# Shaping a minibinder against mosquito non-structural maintenance of chromosomes element 1

The target is non-structural maintenance of chromosomes element 1 homolog from the Culex pipiens complex, possibly one domain of it: MAYSDVHRAFLQAISHHGFISSKQALTILLSIYTEYHTDDTIPNEHHLVGVITSINAKIARYSQKIKLVRFEPNRTDYYVFCNLSDRSLADRLHPCYTDSEVAYFWIVLKEIACGEGQSASPFLCLNLNEHITDRPRVSKVRAEELLDEWTRAGYFFPESNGTWILGVRTVAEFGQFLRDKFEDKIDVCLLCKEAAFYGVRCRHCPETFHTRCINTYLQRLTVCPGCKEVWIVTVDGLKSEEEVPKLPRGSM

The starting design is an 86-residue helical minibinder: MSKEELRELIREMLEEIEELLEEVIIKADKMGPQVSPKDNVELFQHEQRFEELKQKYQYVESKEEMEELVEEAEELIERAEELLER

A model of the two together, with the target as the first chain:
């Protein structure tokens, strides 16, 4: 299918949302097909992959990409609109943020990514506003608004225990930046060589893998990519994610 | 080269990559436990890059994009040949 108004409309939609689940992406594509596509085709995952692949070819020159990311904490696949430019963190965030607000975002993001347990309480995040020293502090009311905005935008994710962890938008857009900056604190998936904030760990060695990467690898092979020990699968492969060990958040 | 010529070249290169990878996989399966974990990871990564290239080929439209795919395909052929010689 040639690049068309369907592609432009989908790009506009995902750029506006920032991130959407795979299910929502199909719903959006169906709505777009109804508006612009004259045949009665009901779009499926193959159509969605095709549209996104064509969009990515067009936006790559702007250092932009729509990434498919599995967010392990809620077991949901997301398409995330990413700005991967080498420019400053301020340029990647919405341009309406002040220098102080960008500094606050960075302090919170760093605390969660690099702090003990790779999580932080909302109270800790709010109090980090007091650690801005090289510019005016953000007001307490504004800091609360920003944290709420950034959580809704997908940069932070509230867990059921009340703490915050990195959200899917941070993982997709800033993951490599964080890995480059904090190499010794951020794991890497042995199979794809990208940062692995979430995933599974071998039972016999310290190697870490994205769930999608290891599941694909194990389609042909039966041993750990790092240590050769047999990768013992449950009844349905790496099945029942409730039963598969996840990367430790509080057990380092 | 014209768009049509580039599209045909890429198609031929994709067929070559597929044939080389099939040979590498057969060789690796025969060697079994003798294949190092590093070599299995490299083969996995090459297979994933090949799948991505096939997907890009399905939707490529501009001559500039096609030229980029040719370069990527050449790299994949070279890597596949290196894996086969191991």
């Amino acid at each position: 299918m040639a690049y068309s108004d369907v592609h432009r409309a989908f790009l506009q939609a995902i750029s506006h949302h920032g991130f959407i689940s795979s299910k929502q992406a199909l719903t959006i594509l169906l709505s777009i097909y109804t508006e612009y596509h004259t045949d009665d085709t009901i779009p499926n995952e193959h159509h969605l992959v095709g549209v996104i692949t064509s969009i990515n070819a067009k936006i790559a020159r702007y250092s932009q990409k729509i990434k498919l990311v599995r967010f392990e904490p809620n077991r949901t696949d997301y398409y995330v609109f990413c700005n991967l430019s080498d420019r400053s963190l301020a340029d990647r965030l919405h341009p309406c943020y002040t220098d102080s607000e960008v500094a606050y975002f960075w302090i919170v993001l760093k605390e969660i990514a690099c702090g003990e347990g790779q999580s932080a309480s909302p109270f800790l995040c709010l109090n980090l506003n007091e650690h801005i020293t090289d510019r005016p502090r953000v007001s307490k009311v504004r800091a609360e608004e920003l944290l709420d905005e950034w959580t809704r935008a997908g940069y932070f994710f509230p867990e059921s225990n009340g703490t915050w962890i990195l959200g899917v938008r941070t993982v997709a857009e800033f993951g490599q930046f964080l890995r480059d900056k904090f190499e010794d604190k951020i794991d890497v998936c042995l199979l794809c060589k990208e940062a692995a904030f979430y995933g599974v760990r071998c039972r016999h060695c310290p190697e870490t893998f994205h769930t999608r990467c290891i599941n694909t690898y194990l389609q042909r092979l039966t041993v750990c990519p790092g240590c050769k020990e047999v990768w013992i699968v449950t009844v349905d492969g790496l099945k029942s994610e409730e039963e598969v060990p996840k990367l430790p958040r509080g057990s380092m | 080269m014209s768009k049509e010529e580039l599209r045909e070249l890429i198609r031929e290169m994709l067929e070559e990559i597929e044939e080389l990878l099939e040979e590498v996989i057969i060789k690796a399966d025969k060697m079994g436990p003798q294949v190092s974990p590093k070599d299995n990871v490299e083969l996995f990564q090459h297979e994933q890059r090949f799948e991505e290239l096939k997907q890009k080929y399905q939707y490529v439209e501009s001559k500039e994009e096609m030229e980029e795919l040719v370069e990527e395909a050449e790299e994949l052929i070279e890597r596949a040949e290196e894996l086969l010689e191991r």

The site has two parts. One is a largely hydrophobic patch formed by target Leu191, Cys213, Thr216, Tyr217, Leu221 and Pro225, with positively charged target Arg220 and Lys228 at its rim. The other is the target helix carrying Val49, Gly50 and Thr53, near the target's N-terminus. The binder's second helix spans both.

All structures and outcomes here are computed: each effect is judged from a predicted interface, with nothing measured in a laboratory. Each variant is built on the best design so far, called the incumbent, and compared with it. Residues belong to the binder unless marked as the target's.

## The Lys228 rim and the target helix

Problem. Ser36 grazes target Lys228, and Pro37 rests against it. Asn40 lies on target Tyr217 and Leu221, while Gln45 hydrogen-bonds to the backbone of target Leu191. What follows from Ser36Gln, Pro37Glu, Asn40Phe and Gln45Trp?

Solution. These swaps are expected to hurt badly, and the starting design stays. The binder can no longer be placed reliably. Two large rings may crowd spaces suited to amides, though no single swap can be blamed.

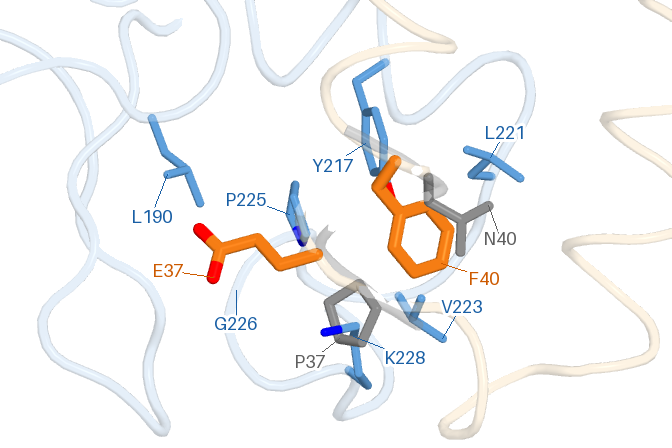
Asn40Phe and Pro37Glu near target Tyr217, Leu221 and Lys228, with old side chains gray, new ones orange and target residues blue. Throughout, dashed lines are the polar contacts of just the one model drawn; the description keeps to bonds found in a majority of the models.

Problem. Loop residue Pro33 hydrogen-bonds through its backbone to target Lys228, and Tyr59 in the second helix covers target Gly50 and Thr53. What do Pro33Gly and Tyr59Phe do?

Solution. The pair is expected to make little difference and is not kept. Glycine preserves the backbone bond, which needs no side chain. Phe59 holds the old contacts and adds target His46 and Val49. Both swaps may be neutral, or a looser loop may offset better packing.

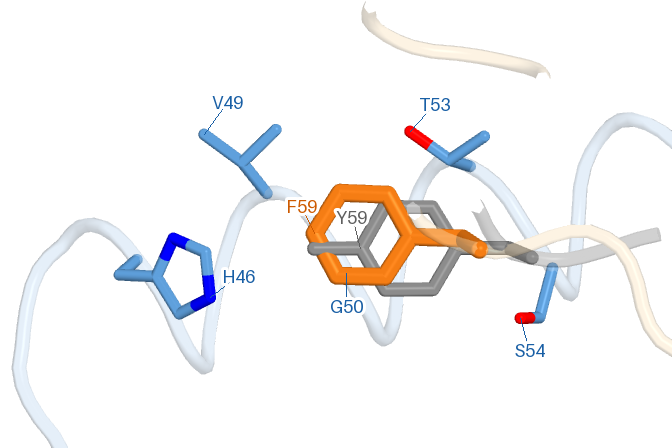
Tyr59Phe beside target His46, Val49, Gly50 and Thr53.

## Arg220 and the hydrophobic patch

Problem. Ile25, in the first helix, only brushes target Arg220. How does Ile25Gln fare?

Solution. The swap is expected to hurt, so isoleucine stays. Gln25 hydrogen-bonds to target Arg220, whose salt bridge passes from binder Asp29 to Glu47, and Phe44 loses touch with target Cys213. The new bond seems to come at the cost of a better arrangement around it.

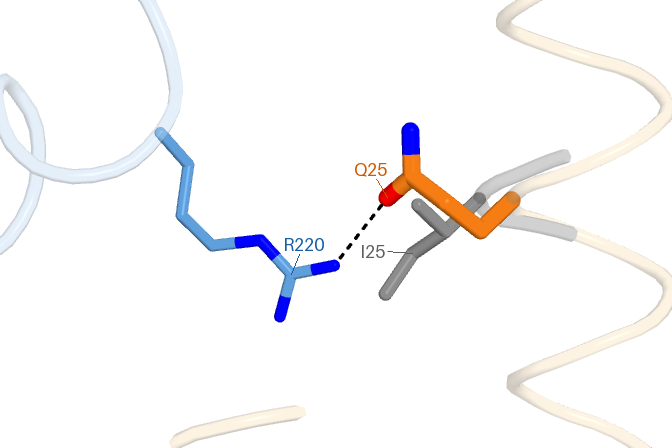
Ile25Gln beside target Arg220.

Problem. Phe44, in the second helix, sits among target Leu191, Cys213, Thr216 and Tyr217. Ser36 skims target Lys228, Asn40 meets target Tyr217 and Leu221, and Gln55 touches target Val49 and hydrogen-bonds to target Thr53. What comes of Ser36His, Asn40Met, Phe44Leu and Gln55Tyr?

Solution. Together they are expected to hurt severely, and none is kept. No dependable binding position emerges. Leucine may fill the patch less well than a flat ring, but the other swaps cloud that inference.

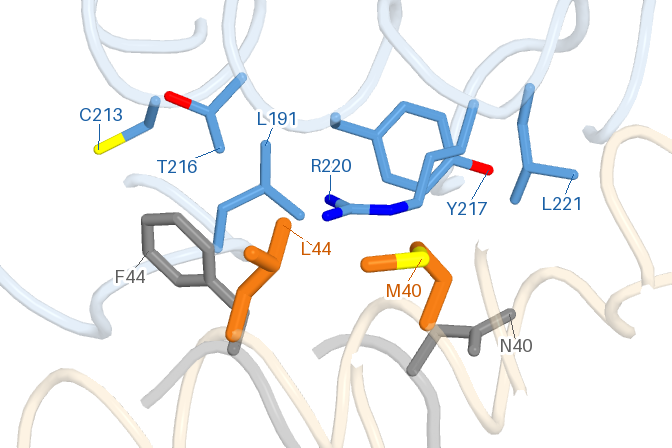
Phe44Leu and Asn40Met near target Leu191, Tyr217 and Leu221.

Problem. Along the second helix, Leu43 grazes target Arg220, Glu47 has no lasting partner, and Gln48 brushes target Thr216. What happens with Leu43Phe, Glu47Tyr and Gln48Met?

Solution. This variant is expected to hurt greatly and is dropped. Its placement is too uncertain for contacts to explain the loss. Positions that contribute little contact are apparently not all free to take bulkier, more hydrophobic side chains.

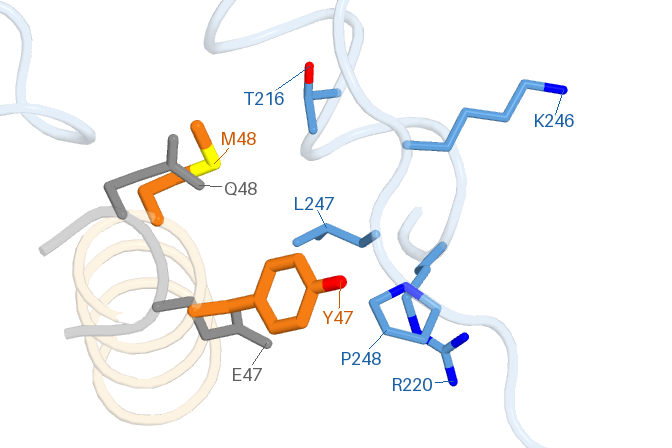
Glu47Tyr and Gln48Met with target Thr216, Arg220 and Pro248.

Problem. Phe44 fills the hydrophobic patch, Ile25 and Ser36 lightly touch its rim, and loop residue Glu61 leans on target Ala2. What is the effect of Ile25Ala, Ser36His, Phe44Lys and Glu61Arg?

Solution. The incumbent stands, as the set is expected to hurt badly. The binder finds no convincing position. Burying lysine's charge among hydrophobic residues is a plausible cause, although it is not tested alone.

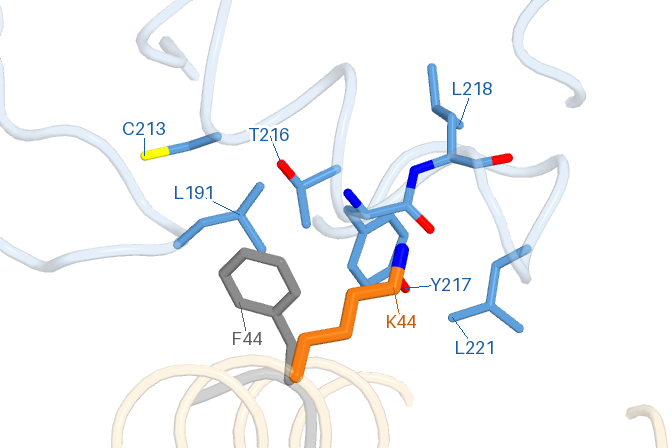
Phe44Lys, laid onto the earlier design's pose, among target Leu191, Cys213 and Tyr217.

Problem. Pro37 meets target Lys228 near the start of the second helix, and Gln48 just reaches target Thr216. How do Pro37Gly and Gln48Tyr compare with the incumbent?

Solution. They are expected to hurt and are set aside. With the docking uncertain, any reason is tentative: glycine may fray the helix, or tyrosine may crowd the edge of the patch.

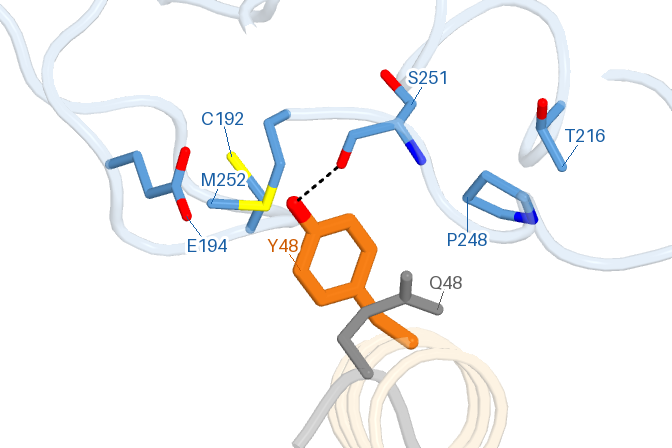
Gln48Tyr with target Cys192, Glu194 and Thr216.

Problem. Phe44 occupies the patch and Glu61 contacts target Ala2, while Leu43 skims target Arg220 and Lys56 skims target Thr53. What about Leu43Phe, Phe44Leu, Lys56Glu and Glu61Asn?

Solution. The combination is expected to hurt severely and is discarded. No trustworthy complex is predicted. In this company, a ring at position 43 does not appear to replace the one lost at 44.

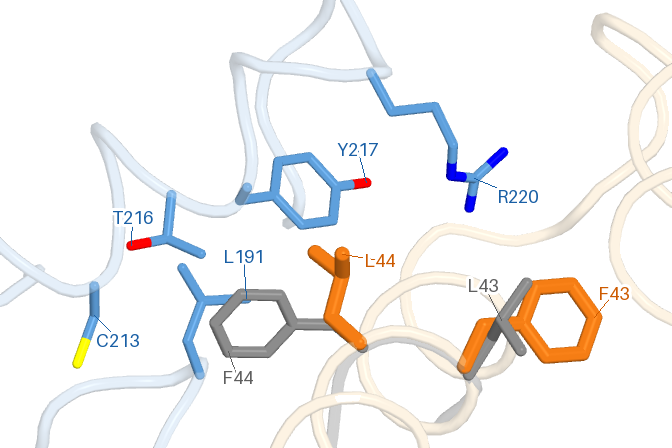
Phe44Leu and Leu43Phe, laid onto the earlier design's pose, near target Leu191, Tyr217 and Arg220.

Problem. Asp29, in the first helix, forms a salt bridge with target Arg220. What does Asp29Ser do by itself?

Solution. It is expected to hurt, and aspartate remains. The short, neutral serine makes no lasting contact, and Glu47 pairs with target Arg220 instead. The same exchange accompanies Ile25Gln, suggesting that it matters where the negative charge comes from.

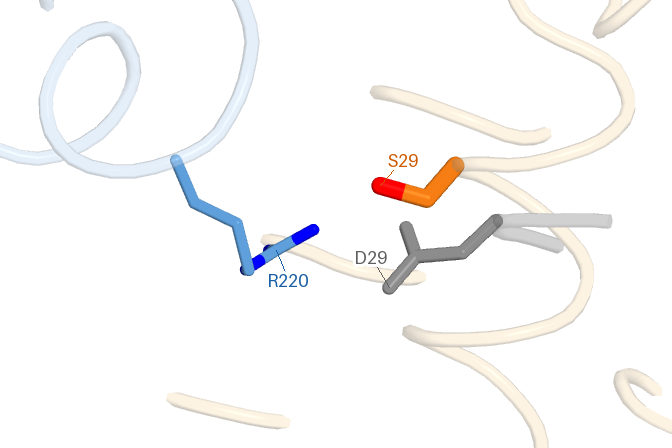
Asp29Ser beside target Arg220.

Problem. Phe44 presses against target Leu191, Cys213, Thr216 and Tyr217. What does Phe44Trp do by itself?

Solution. This swap is expected to help, and the variant becomes the incumbent. Trp44 still lies against target Leu191, Cys213 and Tyr217, reaches target Cys192, and hydrogen-bonds to target Thr216. The indole probably suits the patch because it offers a broader aromatic face and an NH donor.

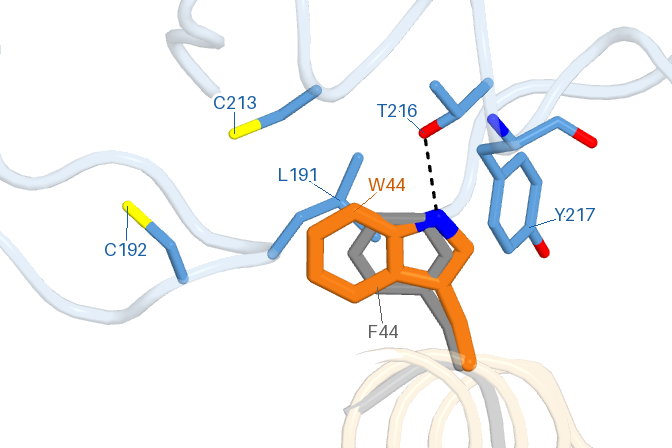
Phe44Trp among target Leu191, Cys192, Cys213, Thr216 and Tyr217.

## From the target helix to the patch

Problem. Lys56 makes glancing contact with target Thr53, and Tyr59 lies over target Gly50 and Thr53. What follows from Lys56Arg with Tyr59Phe?

Solution. The pair is expected to help, and both swaps carry forward. Arg56 remains marginal, while Phe59 spreads over target His46, Val49, Gly50 and Thr53. A ring without a hydroxyl may settle better on the flat surface that glycine leaves. Yet Tyr59Phe brings no gain alongside Pro33Gly, so it cannot take sole credit.

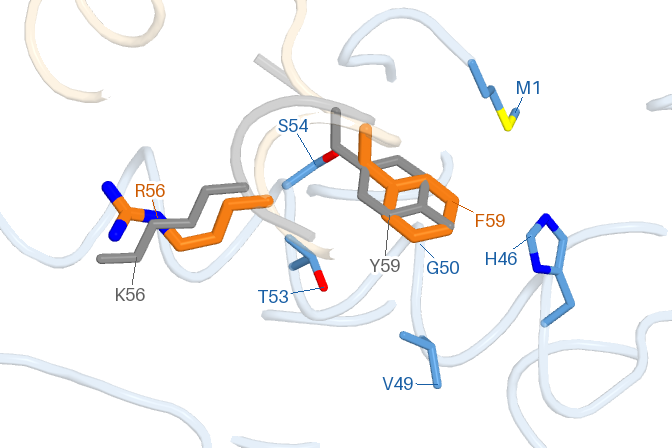
Tyr59Phe and Lys56Arg near target His46, Val49, Gly50 and Thr53.

Problem. Ile25 brushes target Arg220, Pro37 rests on target Lys228, and Trp44 fills the patch. Gln55 touches target Val49 and hydrogen-bonds to target Thr53. How do Ile25Lys, Pro37Ala, Trp44Phe and Gln55Glu fare?

Solution. As a group they are expected to help, giving a new incumbent with phenylalanine back at 44. Lys25 and Ala37 keep their predecessors' contacts, Phe44 resumes its original ones, and Glu55 stays on target Val49. The hydrogen bonds to target Thr216 and Thr53 vanish, Asn40 leaves target Tyr217, and Glu61 loosens from target Ala2. These contacts do not explain the gain.

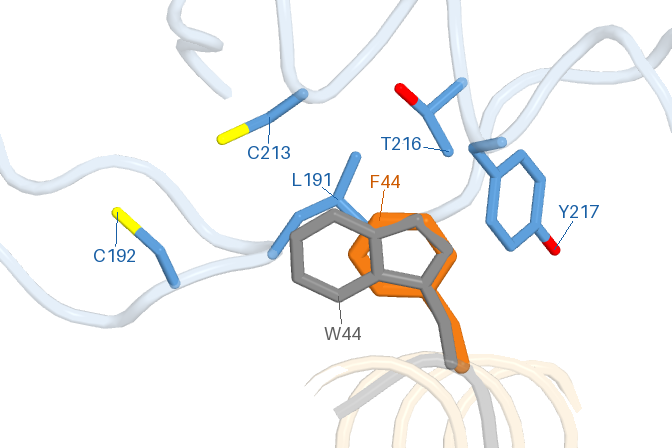
Trp44Phe among target Leu191, Cys192, Cys213, Thr216 and Tyr217.

## The target's N-terminus and the binder's flanks

Problem. Lys25 grazes target Arg220, Gln58 in the second helix grazes target His46, and Glu61 lies loosely by target Met1 and Ala2. What comes of Lys25Ile, Gln58Glu and Glu61Asp?

Solution. They are expected neither to help nor to hurt, so the incumbent holds. Glu58 gains a hydrogen bond to target His46, while Ile25 and Asp61 remain peripheral. The bond may be worth little, or another swap may cancel its benefit.

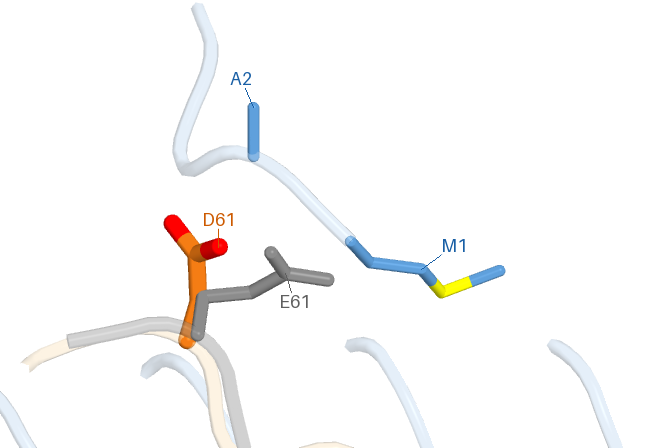
Glu61Asp beside target Met1 and Ala2.

Problem. Phe44 sits in the patch, with Gln48 skimming target Thr216 one turn away, and Glu61 brushes target Met1 and Ala2. What happens with Phe44Trp, Gln48Trp and Glu61Arg?

Solution. The variant is expected to hurt greatly and goes no further. Its position on the target is unresolved. Since Phe44Trp alone is favorable in an earlier background, suspicion falls on its companions or on crowding between neighboring tryptophans.

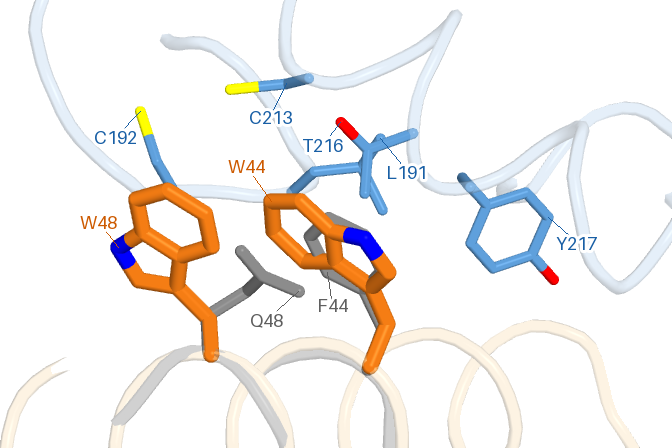
Phe44Trp and Gln48Trp, laid onto the earlier design's pose, near target Leu191, Cys192 and Thr216.

Problem. Ser36 has only faint contact with target Lys228, as do Gln48 with target Thr216 and Glu61 with target Met1 and Ala2. What do Ser36Pro, Gln48Met and Glu61Leu do?

Solution. They are expected to hurt and are not adopted. Met48 settles against target Cys192 and Leu61 against target Met1 and Ala2, while Pro36 stays marginal. The added packing leaves the loss unexplained, though proline might constrain the loop unfavorably.

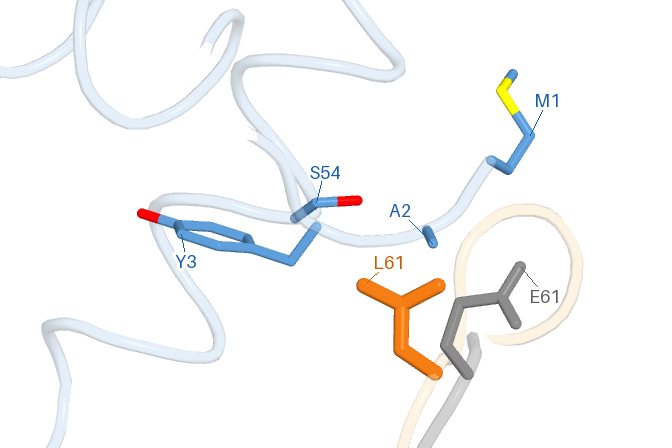
Glu61Leu near target Met1, Ala2 and Tyr3.

Problem. Phe44 occupies the patch, while Leu43, Arg56 and Glu61 lightly touch target Arg220, target Thr53 and the target's N-terminus, respectively. What follows from Leu43Glu, Phe44Leu, Arg56Asn and Glu61Trp?

Solution. These swaps are expected to hurt badly, leaving the incumbent in place. The binder docks differently: Glu43, Leu44 and Asn56 have no stable partners, and Trp61 lies on target Pro122, Thr151, Pro158 and Trp164. Weakening the central anchor while adding a large ring elsewhere may draw the binder off its site.

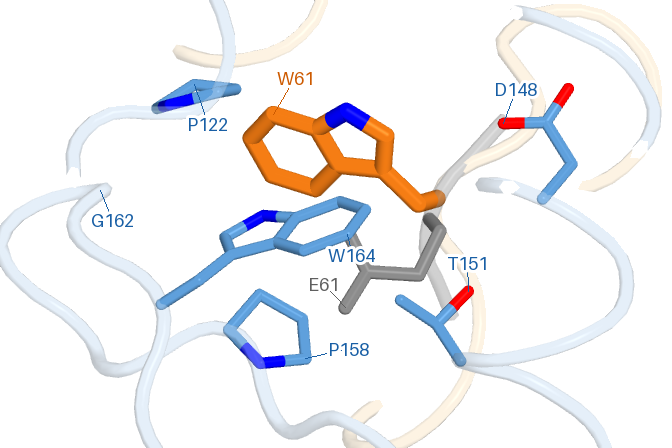
Glu61Trp near target Pro122, Thr151, Pro158 and Trp164, with the old binder laid onto the new pose.

Problem. Neither Lys30 in the first helix nor Glu68 in the third has a lasting target contact. What is the effect of Lys30Arg and Glu68Asp?

Solution. No real change is expected, and neither is kept. The new residues also stay clear of the target and preserve the old charges, which probably accounts for the result.

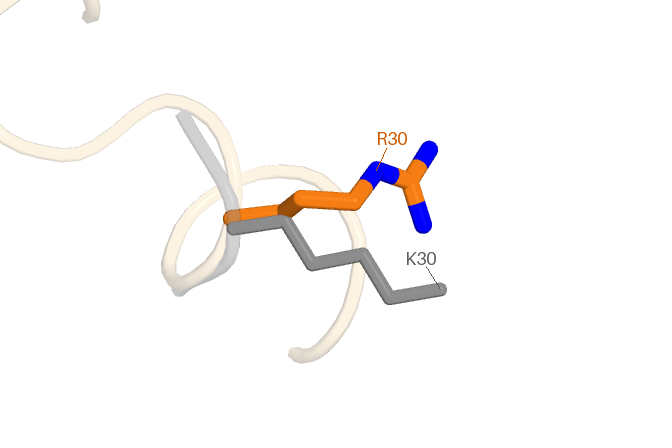
Lys30Arg, with no target residue close enough to be drawn.

Problem. Ala28, in the first helix, just reaches target Arg220. Gln58 brushes target His46, and Glu61 brushes target Met1 and Ala2. How do Ala28Phe, Gln58Glu and Glu61Asp fare?

Solution. The swaps are expected to help, and all are kept. Glu58 hydrogen-bonds to target His46, Asp61 skims target Ala2 and Tyr3, and Phe28 only grazes target Arg220. The same acidic pair brings no gain with Lys25Ile, so adding Phe28 or retaining Lys25 may matter, perhaps by positioning that arginine.

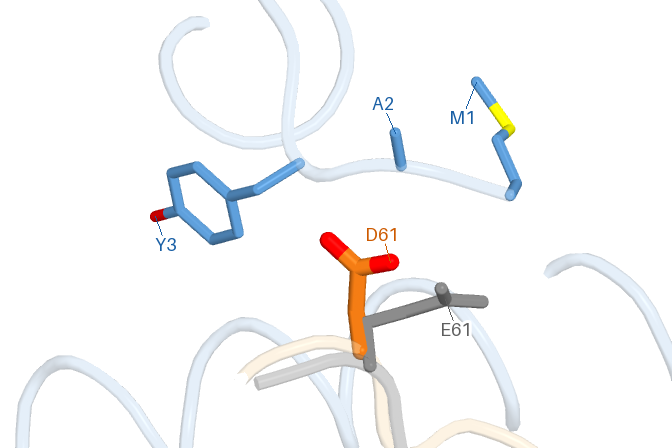
Glu61Asp near target Met1, Ala2 and Tyr3.

## The whole interface

This last incumbent is the best design overall: MSKEELRELIREMLEEIEELLEEVKIKFDKMGPQVSAKDNVELFQHEQRFEELKERYEFVDSKEEMEELVEEAEELIERAEELLER

It carries Ile25Lys, Ala28Phe, Pro37Ala, Gln55Glu, Lys56Arg, Gln58Glu, Tyr59Phe and Glu61Asp. Its interface is confidently modelled and is predicted to be far better than the starting one.

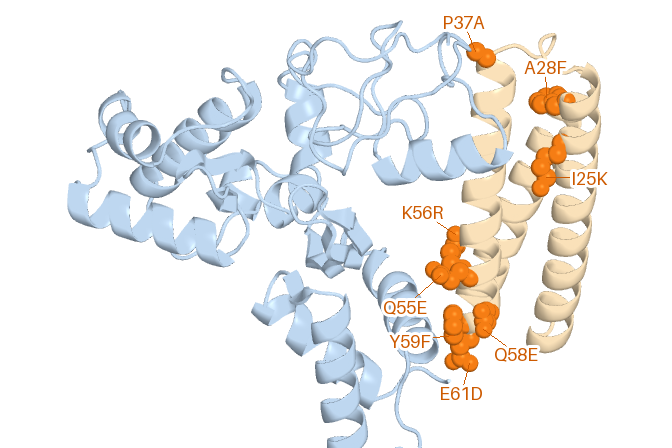
The final complex, with the target pale blue, the binder pale orange and side chains that differ from the start as orange spheres.

At the hydrophobic patch, the predictions favor an aromatic residue at position 44, either phenylalanine or tryptophan. Around it, nonpolar Val41 covers target Leu190, Leu191 and Pro225, and the amide of Gln45 bonds to the backbone of target Leu191.

At the rim, they favor acidic Asp29 paired with target Arg220, which in the best design also lies against binder Lys25 and hydrogen-bonds to binder Asn40. Target Lys228 is held by the binder's small Ala37 and the backbone of its Pro33 and Val35. On the target helix, the favored arrangement has the Phe59 ring over target Gly50, Glu58 bonded to target His46, Glu55 against target Val49 and Glu65 against target Ala57.

The predictions disfavor disturbing the Asp29 salt bridge. Less certainly, because these swaps occur only in combinations, they also argue against leucine or lysine at 44, bulky hydrophobic residues at 40, 45 or 48, and replacing Ser36 or Leu43.